A phenylalanine on a short loop between helices marks one edge of the binding site on this target, an antirestriction protein from Gammaproteobacteria. The binder is a helical miniprotein of 70 residues.

Target sequence: MITLAIRSPEELAELKGYSVQFESKIQTLNTDDCPITGIFKLFYEQNVFNVAKISDDYTGGQWKLDQGFWLLDSDQCFIVGNPNAMRNESLDAKSFSMFCSISALNILAWHYHNKGFSNLANLAIYGYHRACTQLEFENDVKVDVIRSLLD

Starting binder: SSLSEVARLLREEHEEAVRIVERLIEQGFGKEFEEKKKTEEFKKIKEFVKERGYNFSEIEVLAILLMLVR

Predicted complex (target, then binder):
Amino acid sequence: MITLAIRSPEELAELKGYSVQFESKIQTLNTDDCPITGIFKLFYEQNVFNVAKISDDYTGGQWKLDQGFWLLDSDQCFIVGNPNAMRNESLDAKSFSMFCSISALNILAWHYHNKGFSNLANLAIYGYHRACTQLEFENDVKVDVIRSLLD
Amino acid sequence: SSLSEVARLLREEHEEAVRIVERLIEQGFGKEFEEKKKTEEFKKIKEFVKERGYNFSEIEVLAILLMLVR
């Protein structure tokens, strides 16, 4: 998966303004001052479900938005093909959910970037960067497998 | 103020998309936008903004569709 270019420290400072939009508005659907952010959340969710379909083990289920991730409530493991490593990976539901969420944000970032909607792209890029940073602090998640899948 | 600034930038981007839709209709692509009004995505966006108290025109909803849907 091709990721948008890593932002310089100066560009990351510009993205800090998007933190409130992502952390508060995306999680709560509070869109009184900006309905575009609420609709972004709906398409973020739709893209998570679409990425999940790459696993034949995925048959639906209940998802919950938690700290910017869509997390699938399941005890199941999910087989995901890894073309970068030329093997299948087995992911627990949390690892699978975080992979799907990060992938969906990258897809949205490229989509908005390619359409010339830089401010929407920046919202998705902030979400992606934040999600990748949070992945570093997860204890029960197959971080190295997720990184390999995202490469 | 940074919250207000990002919200403003997103609204300005929507207004730019509105101008793009208007220009394309003037250039003769109105039938394509009439077909887009029939899509489930258009209907979902229109209902979403109406439920939240926004009174967006069809052109404003088409602009959201342009911005956010593949």

Every structure and outcome here is computed rather than measured, with each effect judged by comparing predicted interfaces. Each mutant is built from and compared with the baseline, the best design so far.

## Leu68 to Arg

Leu68, on the binder's fourth helix, touches the target's Ile39, Phe43, Tyr112 and Leu120. How does arginine fare there?

The edit is predicted to be harmful and is dropped. The mutant has no reliable pose, plausibly because a charge is costly to bury among these largely nonpolar side chains.

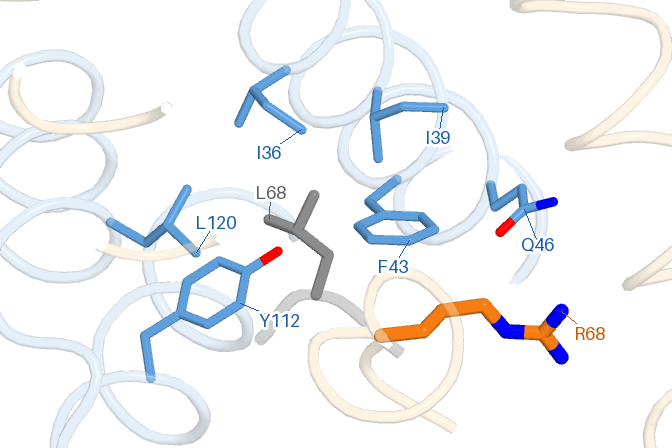
Leu68 to Arg, with the old side chain gray, the new one orange, and target residues including Ile39, Phe43 and Tyr112 blue. The close-ups each come from a single predicted structure, whose polar contacts are dashed; the description keeps to bonds found in a majority of the models.

## Met67 to Phe

The binder's neighboring Met67 rests against target Phe117 and Leu120. What happens when it becomes phenylalanine?

The prediction is harmful, so methionine stays. No dependable complex emerges. A rigid ring may be unable to settle where a flexible chain does.

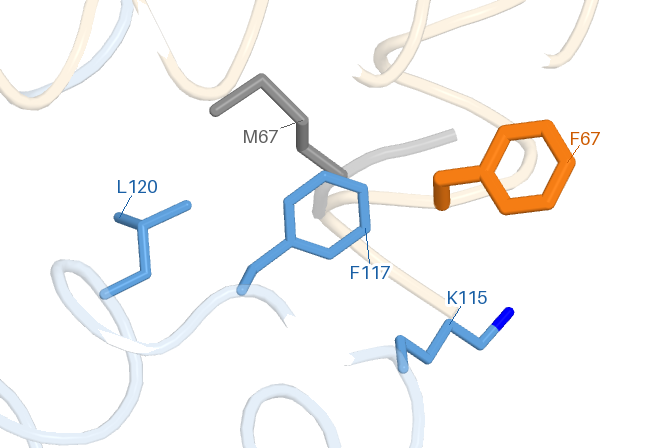
Met67 to Phe beside target Lys115, Phe117 and Leu120.

## Leu10 to Gln

On the binder's first helix, Leu10 meets target Cys34, Asn119 and Leu120. Does glutamine suit these neighbors?

Glutamine is predicted to be harmful and is set aside. The binder's placement becomes uncertain, perhaps because the amide sheds water without finding hydrogen-bond partners.

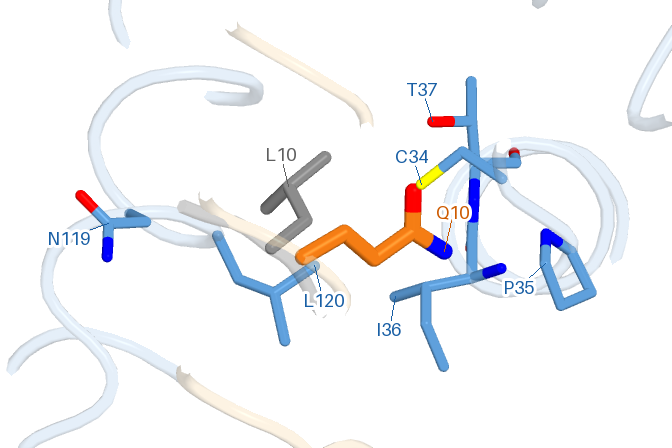
Leu10 to Gln, laid onto the baseline's pose near target Cys34, Ile36, Asn119 and Leu120.

## Leu10 to Phe

What about phenylalanine, which is nonpolar like Leu10, against the same target residues?

This too comes out as harmful in the prediction, and leucine remains. Without a trustworthy pose the cause is a guess, but the ring may be too bulky.

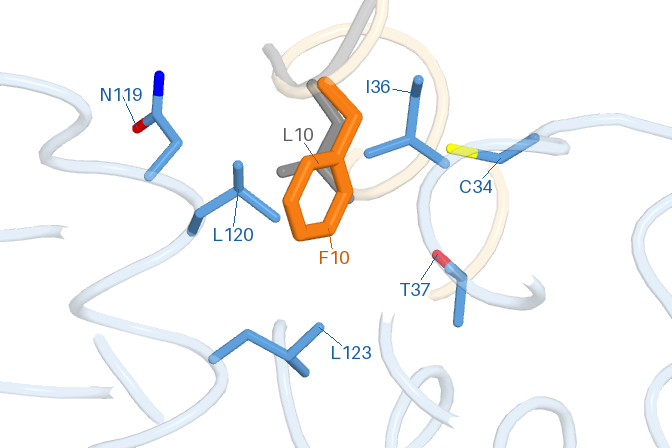
Leu10 to Phe, overlaid on the baseline's pose near target Cys34, Ile36, Leu120 and Leu123.

## Arg70 to Asp

The binder ends in a loop residue, Arg70, which lies against target His111. What does reversing its charge with aspartate do?

The edit is predicted to be very helpful, and this mutant becomes the baseline. Asp70 only grazes target His111 and Lys115, but a negative charge probably suits the vicinity of that lysine better. The backbones of binder Met67 and Leu68 gain hydrogen bonds to target Lys115 and Tyr112, respectively. Meanwhile binder Val69 loses its bond to Lys115, and Leu68 leaves target Phe43.

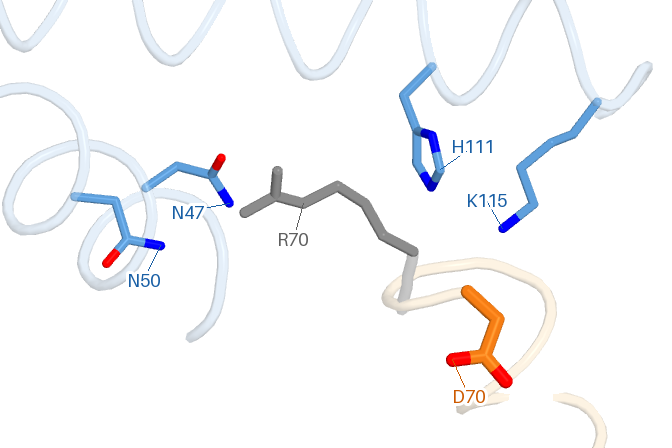
Arg70 to Asp with target Asn47, Asn50, His111 and Lys115.

## Leu3 to Glu and Leu68 to Phe

Leu3, in the binder's opening loop, touches target Val20, Gln21 and Lys25, while Leu68 now sits against target Ile39, Phe40 and Leu120. What if they become glutamate and phenylalanine?

Together they are predicted to be helpful, and both enter the baseline. Glu3 merely brushes target Asp33, whereas Phe68 nestles among target Ile36, Ile39, Phe40, Phe43, Tyr112 and Leu120. Fuller packing of this hydrophobic pocket is a plausible explanation, though neither edit can be credited alone.

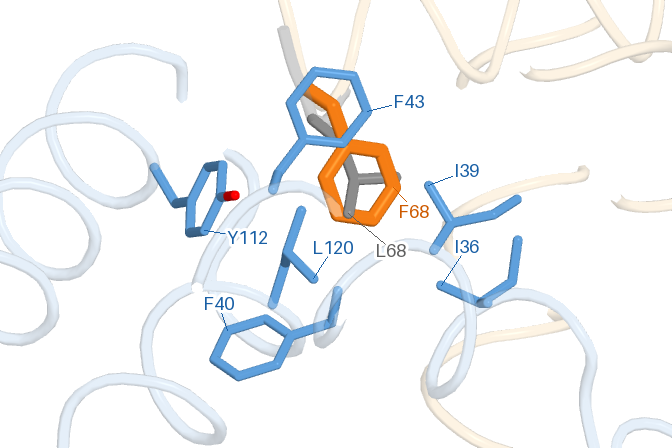
Leu68 to Phe among target Ile36, Ile39, Phe40, Phe43, Tyr112 and Leu120.

## Leu10 to Lys

Binder Leu10 now contacts target Ile36, Asn119 and Leu120. How does lysine, with its long chain and charged tip, compare?

It is predicted to be very harmful and is not kept. No convincing pose is found, which suggests that this sheltered spot accommodates charge poorly.

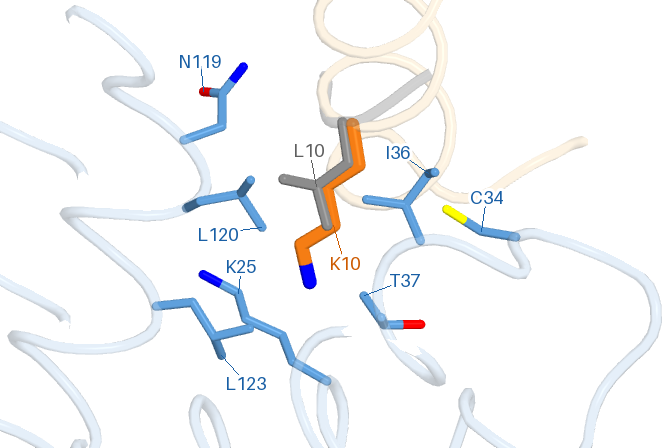
Leu10 to Lys near target Lys25, Ile36, Asn119 and Leu120.

## Glu13 to Gln and Arg52 to Gln

Glu13, on the binder's first helix, leans on target Phe117 and Asn119 and hydrogen-bonds to the backbone of Ser118, Asn119 and Leu120. Arg52, on its third helix, just reaches target Asp32. What follows when both become glutamine?

The pair is predicted to be harmless but no improvement, so the baseline stands. Gln13 keeps the same contacts and hydrogen bonds, and Gln52 meets target Thr31. Hydrogen bonding may matter more than charge at position 13.

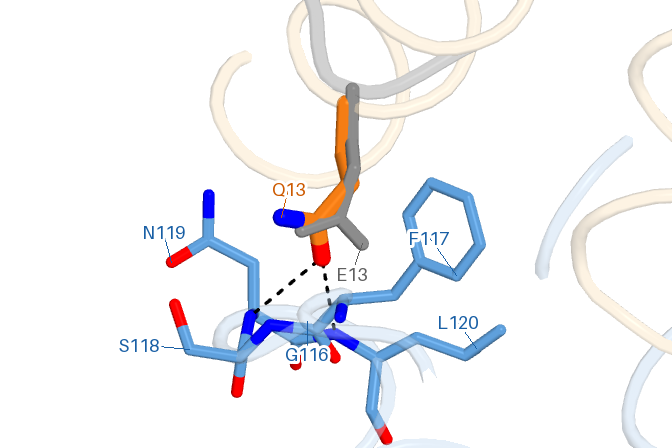
Glu13 to Gln beside target Phe117, Ser118, Asn119 and Leu120.

## Val6 to Phe and Leu9 to Phe

On the binder's first helix, Val6 skims target Leu123, and Leu9 touches target Asn119 and bonds to it through its own backbone. How do two phenylalanines do here?

The predicted effect is very harmful, and neither is retained. Phe6 reaches target Phe22, Lys25 and Thr37, while Phe9 meets target Tyr18 and keeps the backbone bond. These contacts do not explain the decline.

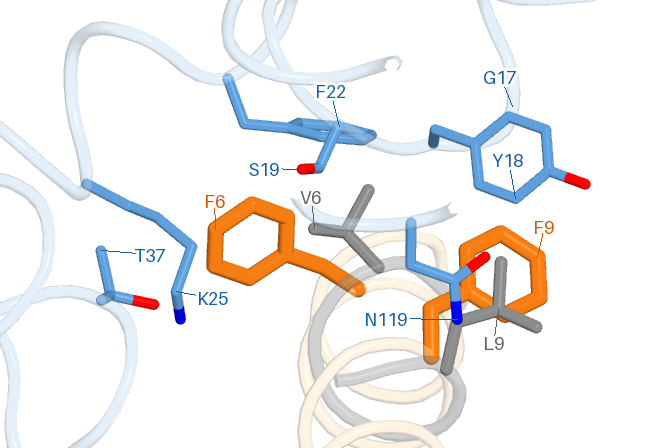
Val6 to Phe and Leu9 to Phe with target Tyr18, Phe22, Lys25, Thr37 and Asn119.

## Glu13 to Met

Binder Glu13 both lies against target Phe117 and bonds to the backbone just beyond it. Can methionine, of similar length, take its place?

The swap is predicted to be very harmful, so glutamate stays. The mutant has no well-defined pose. Methionine lacks the side-chain oxygen that glutamate and glutamine share, so lost hydrogen bonds are the likely cause.

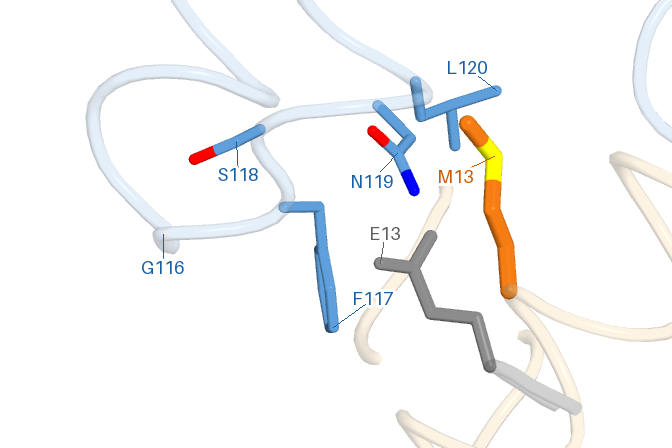
Glu13 to Met beside target Phe117, Ser118, Asn119 and Leu120.

## Arg52 to Thr

Binder Arg52 makes only glancing contact with target Asp32. Does changing it to threonine matter?

Threonine is predicted to be helpful and joins the baseline. It lightly touches target Thr31 and Pro35, and elsewhere the backbone of binder Ser4 gains a hydrogen bond to target Asp33. The local contacts offer no clear reason for the gain.

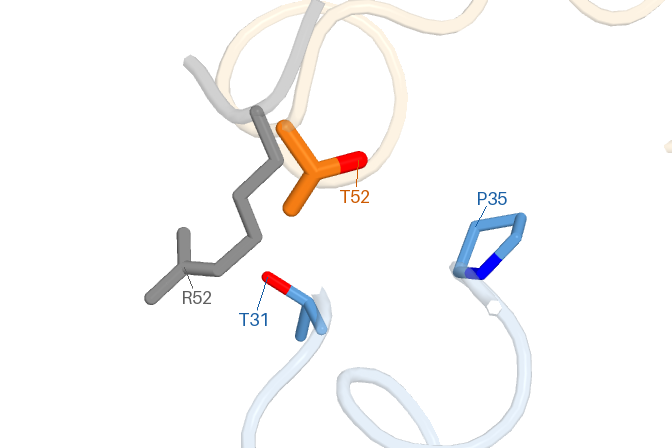
Arg52 to Thr near target Thr31 and Pro35.

## Val6 to Trp and Tyr54 to Arg

Binder Val6 now sits against target Gln21, Phe22 and Lys25, and Tyr54, in a binder loop, covers target Pro35. What do tryptophan and arginine bring?

This mutant is predicted to be harmful and is discarded. Trp6 contacts target Tyr18 and Lys25, and Arg54 stays on Pro35. Binder Ser4 loses its bonds to target Asp33, hinting that the large ring displaces the start of the binder, although either edit could be responsible.

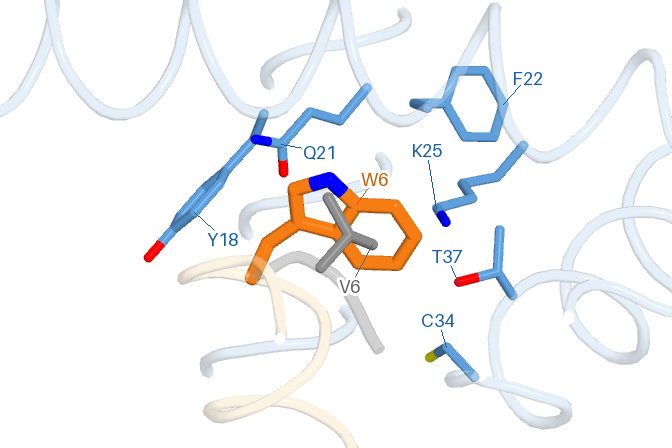
Val6 to Trp with target Tyr18, Gln21, Phe22 and Lys25.

## Leu10 to Thr

In this baseline, binder Leu10 spans target Cys34, Ile36, Asn119 and Leu120. How does the smaller threonine fit?

The prediction is very harmful, leaving the baseline unchanged. Thr10 touches only target Ile36 and Thr37. Taken with glutamine, phenylalanine and lysine, this suggests that the spot needs both leucine's shape and its nonpolar character.

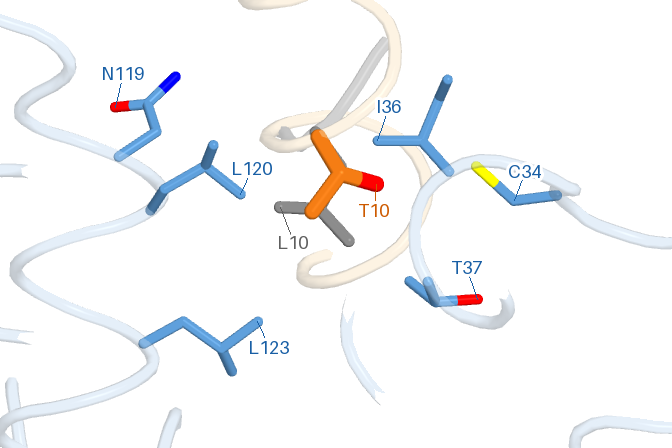
Leu10 to Thr near target Cys34, Ile36, Thr37, Asn119 and Leu120.

## Glu3 to Arg and Ile64 to Lys

Binder Glu3 scarcely meets target Asp33, while Ile64, on the fourth helix, presses against target Ile36 and Ile39. What comes of arginine and lysine at these positions?

Predicted to be very harmful, the pair is dropped. Arg3 contacts target Val20, and Lys64 keeps Ile39 but loses Ile36. A charge on this hydrophobic patch is a likely cost, though the two effects cannot be separated.

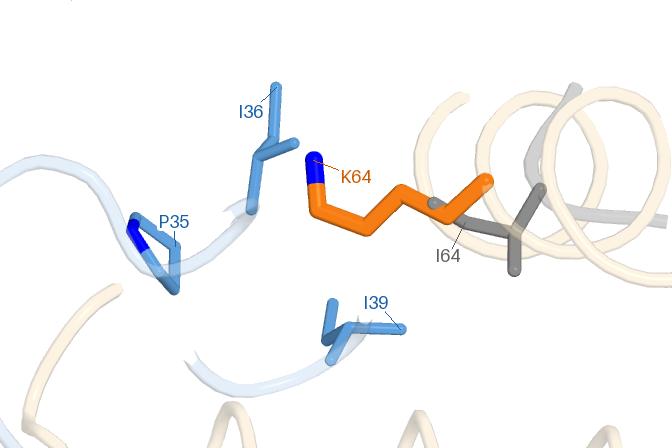
Ile64 to Lys with target Pro35, Ile36 and Ile39.

## Phe48 to Ile

Phe48, on the binder's third helix, lies over target Gly38 and Ile39. How does isoleucine serve there?

It is predicted to be harmful, so the ring stays. Ile48 touches target Ile39 and Leu42 but leaves Gly38. A flat ring probably covers the surface exposed by glycine better than a branched chain can.

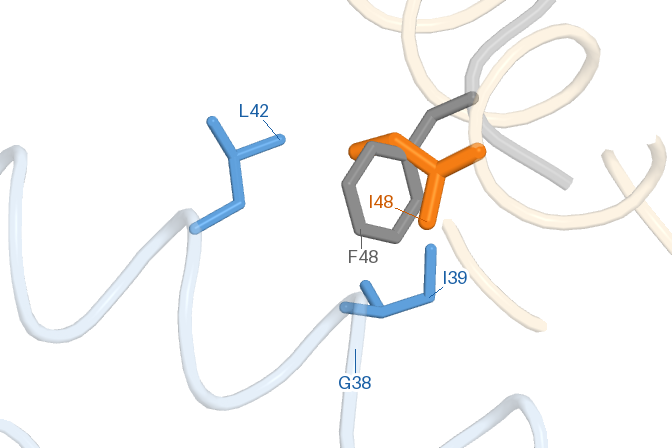
Phe48 to Ile beside target Gly38, Ile39 and Leu42.

## Leu66 to Ala

Leu66, on the binder's fourth helix, uses its backbone to hydrogen-bond to target Lys115. What does trimming it to alanine do?

The edit is predicted to be very harmful and is not adopted. The bond survives, and only a distant contact, binder Glu5 with target Gln21, is lost. That explains little, but leucine may support the binder's own fold.

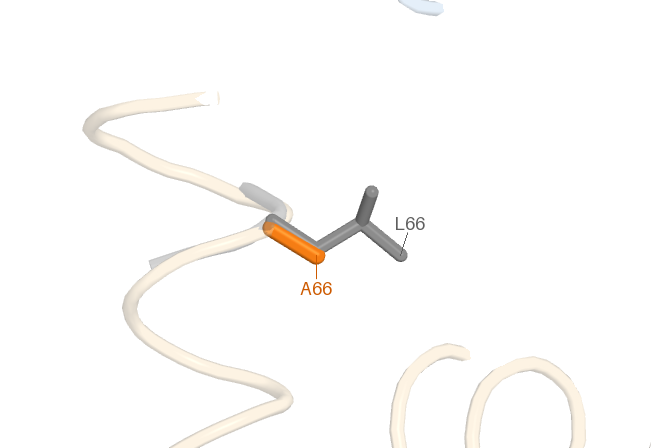
Leu66 to Ala, with no target residue close enough to draw.

## The resulting design

The best design carries Leu3 to Glu, Arg52 to Thr, Leu68 to Phe and Arg70 to Asp. Its interface is confidently modelled and predicted to be far better than the starting one.

Final binder: SSESEVARLLREEHEEAVRIVERLIEQGFGKEFEEKKKTEEFKKIKEFVKETGYNFSEIEVLAILLMFVD

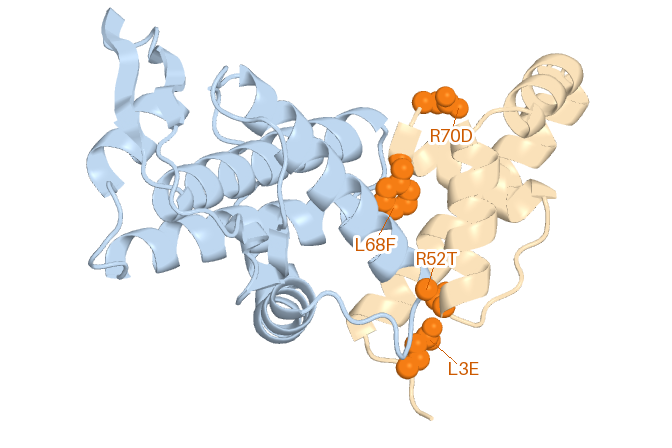
The final complex, with the target pale blue, the binder pale orange and the changed side chains as orange spheres.

The predictions favor a closely fitted hydrophobic center. On the binder, that means leucine at 10 between target Ile36 and Leu120, flexible methionine at 67 against target Phe117, and a flat ring at 48 over target Gly38. Phenylalanine at 68 and isoleucine at 64 also appear to suit the patch around target Ile39, though that evidence comes from paired edits.

Around this center, they favor a hydrogen-bond acceptor at binder position 13 for the target backbone from Ser118 to Leu120, and aspartate over arginine at 70, near target Lys115. Threonine at 52 and leucine at 66 are preferred for less clear reasons. They disfavor polar or charged side chains in the center, rings at 10 or 67, and possibly bulky aromatics at 6 and 9.